# Nanobody substitutions against a polyketide cyclase/dehydrase

A lone arginine supplied the only charged side chain in an otherwise leucine-rich site on the target, a polyketide cyclase/dehydrase. All structures and shifts in binding described here were computed, and none was checked by experiment.

Target sequence: MKEIYTEIEINAPAGAVWSMLTDFDRFPQWNPFMKRFSGNLQEGAKLEIFINPPNSRGMTIKPEILEYEPGKKLRWLGVLGVRRLFDGEHSWTTEEINEDKTLFIQKEVFTGLLVPLGSGLLKNTATGFEMMNQALKEETEKEQ

Starting nanobody: EVQLVESGGGLVQAGGSLRLSCVASGIIVEDEILAWYRQPPGNERDWVATIYKETLLYADSVKGRFTVSRDNAKNTLYLQMNSLEPEDTATYYCWDLFTNIWGQGTLVTVSS

Backbone model:
Amino acid sequence: MKEIYTEIEINAPAGAVWSMLTDFDRFPQWNPFMKRFSGNLQEGAKLEIFINPPNSRGMTIKPEILEYEPGKKLRWLGVLGVRRLFDGEHSWTTEEINEDKTLFIQKEVFTGLLVPLGSGLLKNTATGFEMMNQALKEETEKEQ
Amino acid sequence: EVQLVESGGGLVQAGGSLRLSCVASGIIVEDEILAWYRQPPGNERDWVATIYKETLLYADSVKGRFTVSRDNAKNTLYLQMNSLEPEDTATYYCWDLFTNIWGQGTLVTVSS
């Protein structure tokens, strides 16, 4: 089991952060990590995400939403190949610090037989999280 | 464009052997984590074997009978299947971890 945990403080209301996170049509314009993102936000629904961290060819995944709390949390399970070989449980969480400041948390837990072979992918994903977090901060704050 | 194309499937008697090929384009097999999977009729896709650099991994059901290998000059992944059993009947797929791309599959039928 491997975990990537990142967080960033964004000088914007939690609603503004969440609106930016869920305006998927704009992802190609600002998101350096998830270049395309689509799907209906409800538990059990499938997403489609093109993930392209730096120094990688990129990949399309079709994860299943595990948890959706509007304005606060989205959590999904991505499966590469079949279950139990390379599974990623990914979450976005927004936490209000005050009316003008939000903590954004991006976390993923990797499990499966092939995860020990994928250290380069995990490193690129961690870099991608940090790049996305910073881009989200910049994009959200400039619209405030 | 990344493509994986399997070949070498067919009908073989129990106890026989087959070698499957997966020709890759758009990736360099030497640098990838590549795997074979199989889908028995009416069942889910099962993992068979993985190769990455010098590391070879096998499902318990095929250990000692199947060998995964690659030919870097031909950009090709192989699965050598020996001592085949009727339970090995399936469509066999190759798969690349870093792109999450599947081949189209090649059917192997093992008769008793």

Residues were numbered sequentially along each chain, without an antibody scheme. At the start, the binder's CDR3 lay against target Met59, Leu80, Phe86 and Leu121, and CDR2 met Leu114 and Leu117. CDR1 reached target Arg57 and Leu117, while the framework covered Gly81, Val82, Leu85 and Leu113.

## Trial 1

Aspartate in place of Tyr52, with histidine in place of Leu97, greatly reduced predicted binding. The tyrosine had rested on target Leu117, and the leucine on target Leu80 and Phe86. The variant could not be placed reliably, perhaps because both hydrophobic patches now faced more polar groups. The starting design remained the running best.

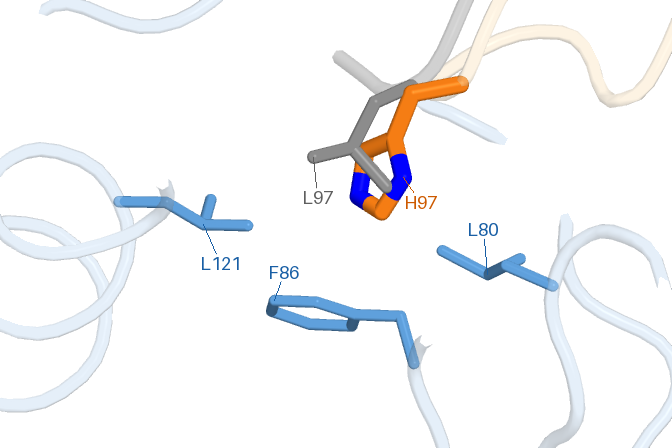
Histidine (orange) in place of Leu97 (gray), with target Leu80, Phe86 and Leu121 (blue). Dashes in these pictures mark polar contacts in a single prediction; the text follows the consensus of the predictions, so the two can differ.

## Trial 2

With lysine in place of Leu97 and glycine in place of Phe98, predicted binding was sharply reduced. These CDR3 residues had covered target Leu80, Phe86 and Leu121, and no dependable complex emerged without them. A charge among nonpolar groups or a looser loop could have been responsible.

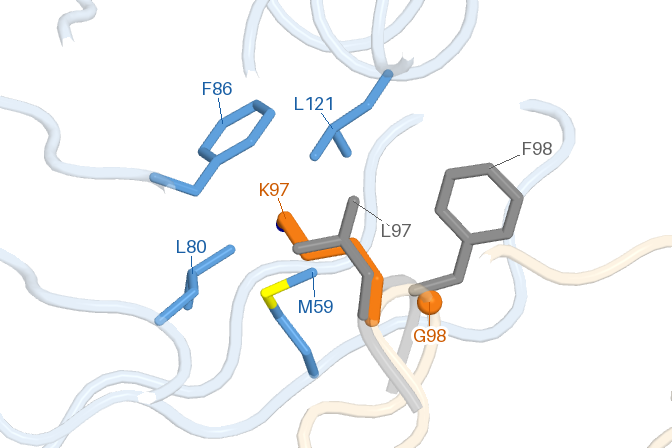
Lysine in place of Leu97 and glycine in place of Phe98, overlaid on the earlier pose beside target Met59, Leu80, Phe86 and Leu121.

## Trial 3

Asparagine in place of Phe98 improved predicted binding. The ring had leaned on target Leu121, whereas asparagine only grazed Gly58, Met59 and Leu121. Binder Leu97 picked up contact with Leu121, and binder Ile27 eased away from target Arg57. The ring thus appeared dispensable, possibly because its neighbour could cover the same leucine. This became the running best.

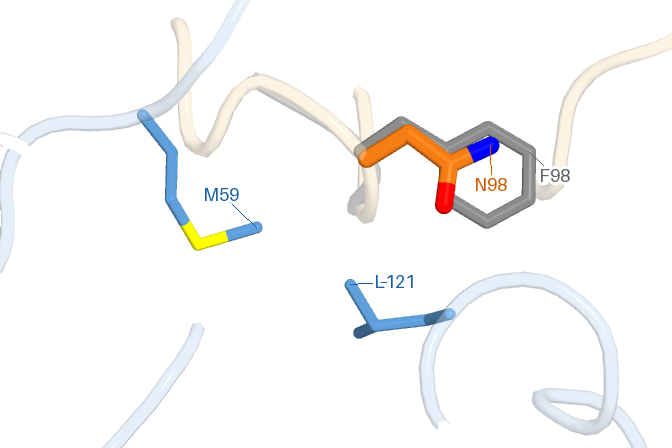
Asparagine in place of Phe98, with target Met59 and Leu121.

## Trial 4

Isoleucine in place of Thr55 left predicted binding much reduced. This CDR2 threonine had sat against target Leu117, but the variant's position was uncertain. Although isoleucine generally suits a leucine partner, its extra bulk or missing hydroxyl may have disturbed the loop.

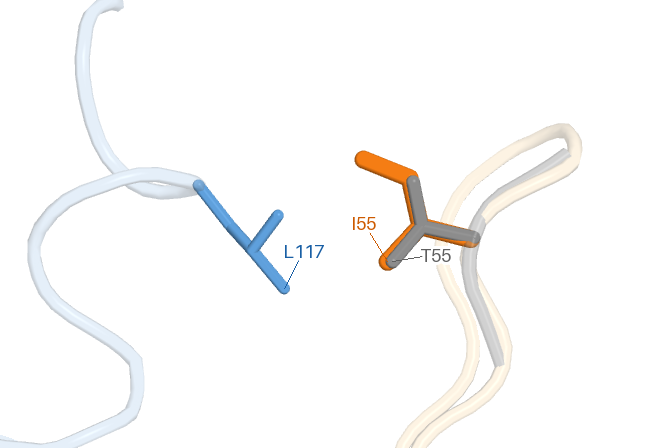
Isoleucine in place of Thr55, overlaid on the earlier pose beside target Leu117.

## Trial 5

Phenylalanine in place of binder Leu57 strongly reduced predicted binding. The CDR2 leucine had only brushed target Leu114 and Leu117. A rigid ring may have fitted this margin poorly, though there was no trustworthy arrangement to inspect.

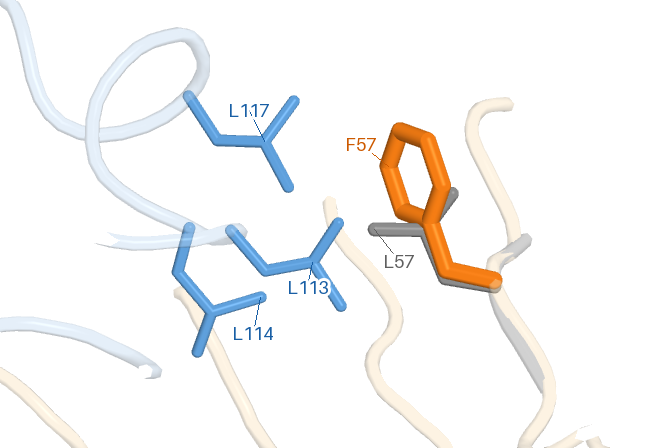
Phenylalanine in place of binder Leu57, superimposed on the earlier pose with target Leu113, Leu114 and Leu117.

## Trial 6

Asparagine in place of Ile27, together with leucine in place of Tyr52, reduced predicted binding. Leu52 still met target Leu117. In CDR1, Asn27 made a backbone hydrogen bond to target Arg57, which isoleucine had hardly reached, and Glu32 gained a salt bridge to it. Binder Leu97 traded target Leu121 for Leu114, which binder Trp95 lost. The added polar contacts were evidently not enough, but neither substitution could be blamed alone.

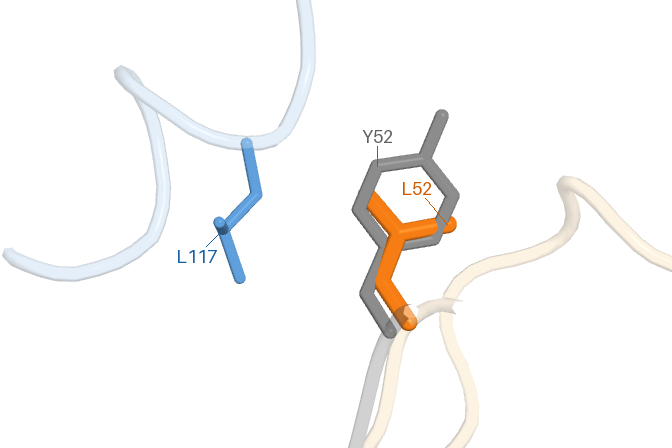
Leucine in place of Tyr52, with target Leu117.

## Trial 7

With aspartate in place of Glu32, predicted binding improved. Neither CDR1 side chain held a lasting contact with the target. Elsewhere, binder Leu97 took over target Leu114 from Trp95 and left Leu121. The same rearrangement had accompanied a reduction in trial 6, so the contacts did not explain the gain. Asp32 joined Asn98 in the running best.

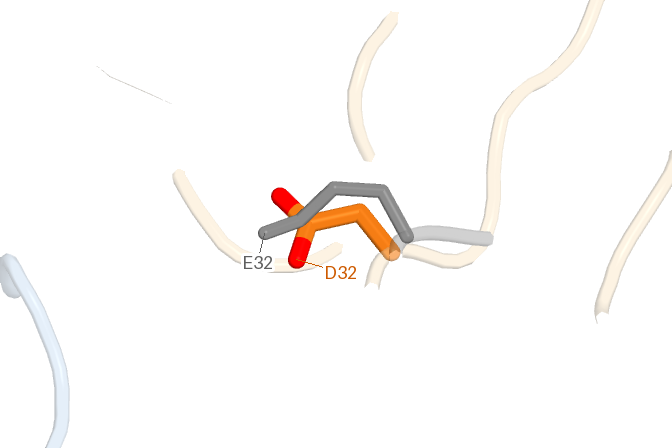
Aspartate in place of Glu32, with no target residue near enough to draw.

## Trial 8

Lysine in place of binder Leu57 and histidine in place of Trp95 greatly improved predicted binding. Lysine settled against target Leu117, which the leucine had merely skimmed. In CDR3, tryptophan had pressed on target Leu80 and Gly81, whereas histidine scarcely reached Gly81. Binder Leu97 also lost target Leu114.

Lysine's methylene chain can cover a leucine while its charge stays in water, and a smaller ring at position 95 might have relieved crowding. Their contributions could not be separated, and both were carried into the running best.

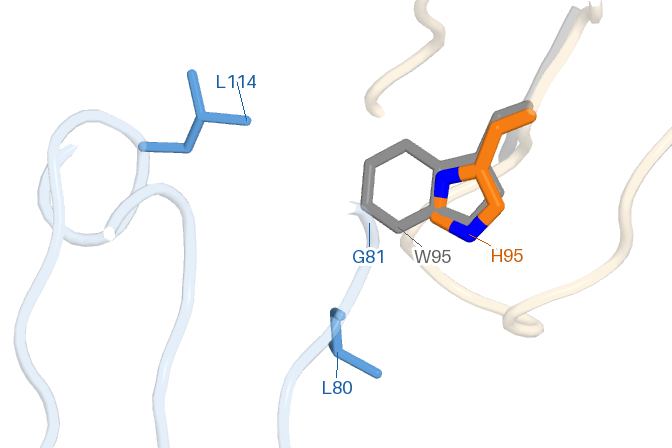
Histidine in place of Trp95, with target Leu80, Gly81 and Leu114.

## Trial 9

Isoleucine in place of Tyr52 was paired with phenylalanine in place of Leu97, and predicted binding was severely reduced. The original residues had contacted target Leu117, Leu80 and Phe86, while the variant found no convincing fit. Both replacements were nonpolar, suggesting that hydrophobicity alone was insufficient at one or both positions.

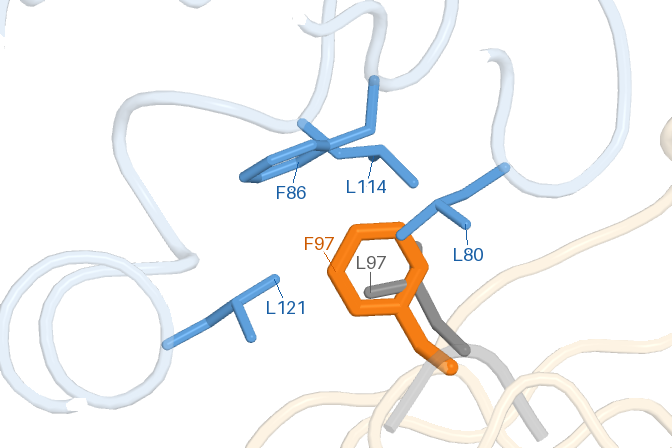
Phenylalanine in place of Leu97, with target Leu80, Phe86, Leu114 and Leu121.

## Trial 10

Valine in place of Thr50 reduced predicted binding. It kept this CDR2 position's contact with target Leu114 and added Leu117, so lost packing was not an apparent cause. Since the two side chains are similar in shape, threonine's hydroxyl may have mattered.

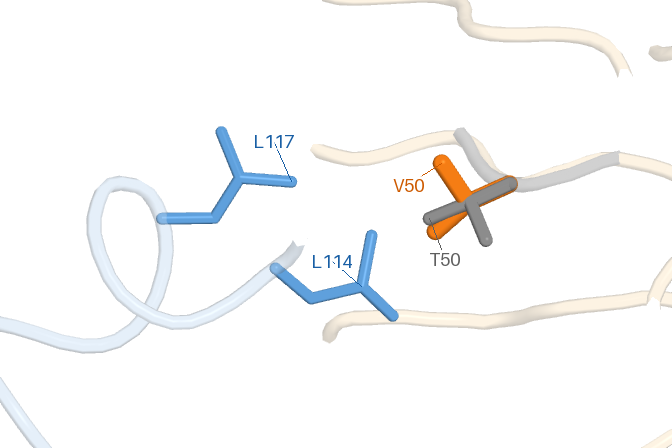
Valine in place of Thr50, with target Leu114 and Leu117.

## Trial 11

With tryptophan in place of binder Lys57 and tyrosine in place of Asn100, predicted binding was greatly reduced. Lysine had covered target Leu117. The CDR3 asparagine had nestled against target Met59 and Leu80 while hydrogen-bonding to the backbone of Thr60. The new complex was too uncertain to interpret, but either ring could have been too bulky, and tyrosine could hardly have copied the short amide's geometry.

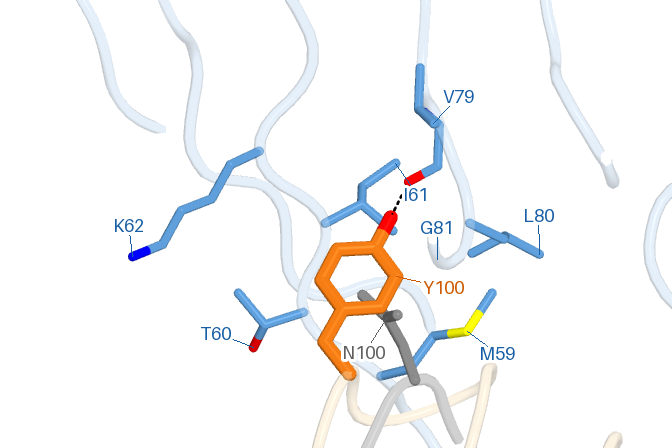
Tyrosine in place of Asn100, with target residues including Met59, Thr60 and Leu80.

## Trial 12

Proline in place of Gly26 and valine in place of Thr99 left predicted binding essentially unchanged. Proline gave up glycine's backbone hydrogen bond to target Arg57. In CDR3, valine rested on that arginine, where threonine had lightly touched the target from Arg57 to Thr60. Binder Val29 also met the arginine, and Asp32 formed a salt bridge with it. Gains and losses may have cancelled, and neither substitution was kept.

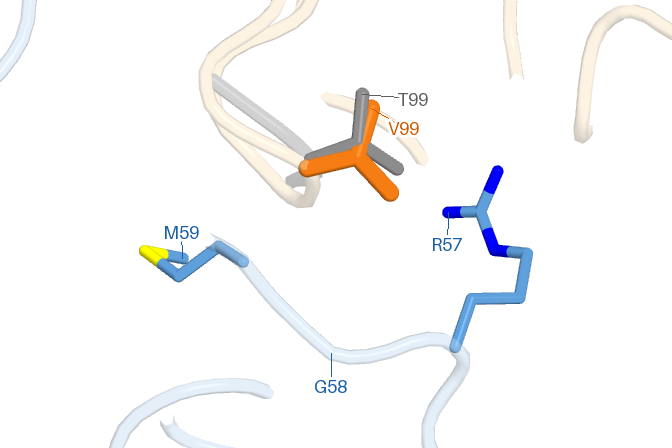
Valine in place of Thr99, with target Arg57, Gly58 and Met59.

## Trial 13

Glutamate in place of Ile27 made no appreciable difference to predicted binding. Both CDR1 residues only grazed target Arg57. Binder Asp32 and Asp96 gained salt bridges to it, while Gly26 lost its hydrogen bond. Ion pairs must compete with water, which may have limited their benefit. The running best stood.

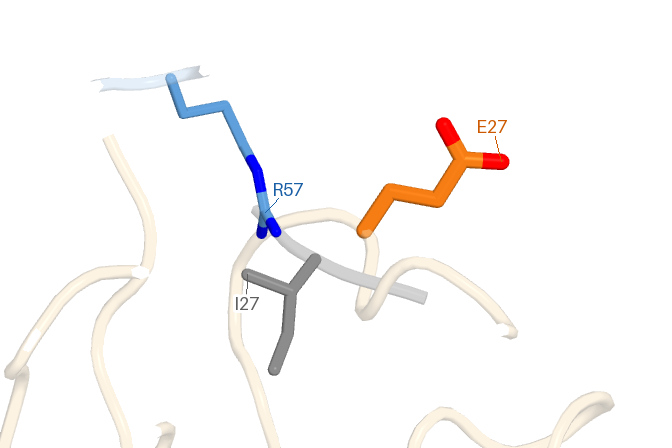
Glutamate in place of Ile27, with target Arg57.

## Trial 14

Alanine in place of His95 sharply reduced predicted binding. Histidine had made only faint contact with target Gly81, yet without it no reliable complex was obtained. That contact did not account for so large an effect, and the ring may instead have supported CDR3 or filled space that a methyl group could not.

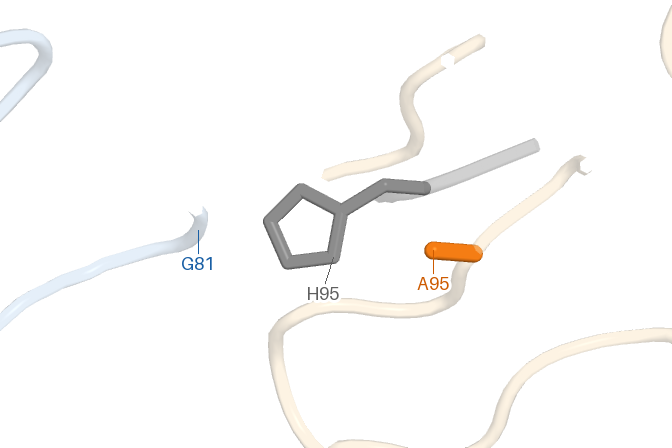
Alanine in place of His95, with target Gly81.

## Trial 15

Serine in place of Tyr52, with arginine in place of binder Lys57, left predicted binding much reduced. Both original residues had lain on target Leu117. Serine hardly reached it, and arginine instead met target Leu113 and hydrogen-bonded to its backbone. Binder Leu97 regained target Leu121. Uncovering Leu117 plausibly outweighed these additions, and the pair was not kept.

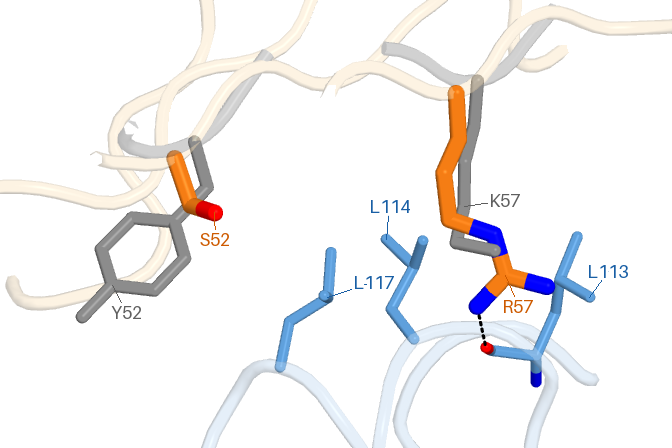
Arginine in place of binder Lys57 and serine in place of Tyr52, with target Leu113, Leu114 and Leu117.

## The resulting design

The overall best came from trial 8 and carried Asp32, Lys57, His95 and Asn98. Its predicted binding was greatly improved over the start, with a confidently modelled interface.

Final nanobody: EVQLVESGGGLVQAGGSLRLSCVASGIIVEDDILAWYRQPPGNERDWVATIYKETLKYADSVKGRFTVSRDNAKNTLYLQMNSLEPEDTATYYCHDLNTNIWGQGTLVTVSS

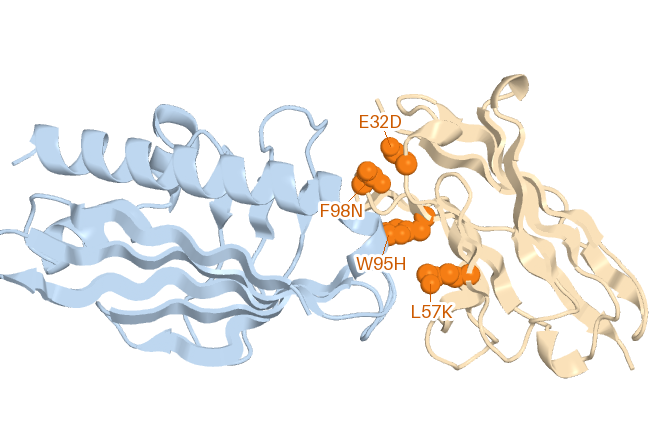
The final complex, with the target pale blue, the binder pale orange and side chains differing from the start as orange spheres.

## What the predictions favored

The predictions favored closely fitted coverage of the target's leucines. In CDR3, that meant Leu97 against target Leu80 and Phe86, a small amide at position 98 beside Leu121, and Asn100 bonded to the Thr60 backbone. In CDR2, it meant Thr50 on target Leu114, with Tyr52, Thr55 and Lys57 around Leu117. Lys57 and His95 were favored as a pair, and the shorter acid at position 32 helped for unclear reasons. Framework Tyr37, Trp47 and Trp102 supplied aromatic contacts but were never varied.

The predictions argued against greater hydrophobicity at binder positions 50 and 55, an aromatic ring at 57, and alanine at 95. Every replacement of Tyr52, Leu97 or Asn100 also fared worse, although always alongside another substitution. Extra salt bridges to target Arg57 came with no predicted gain.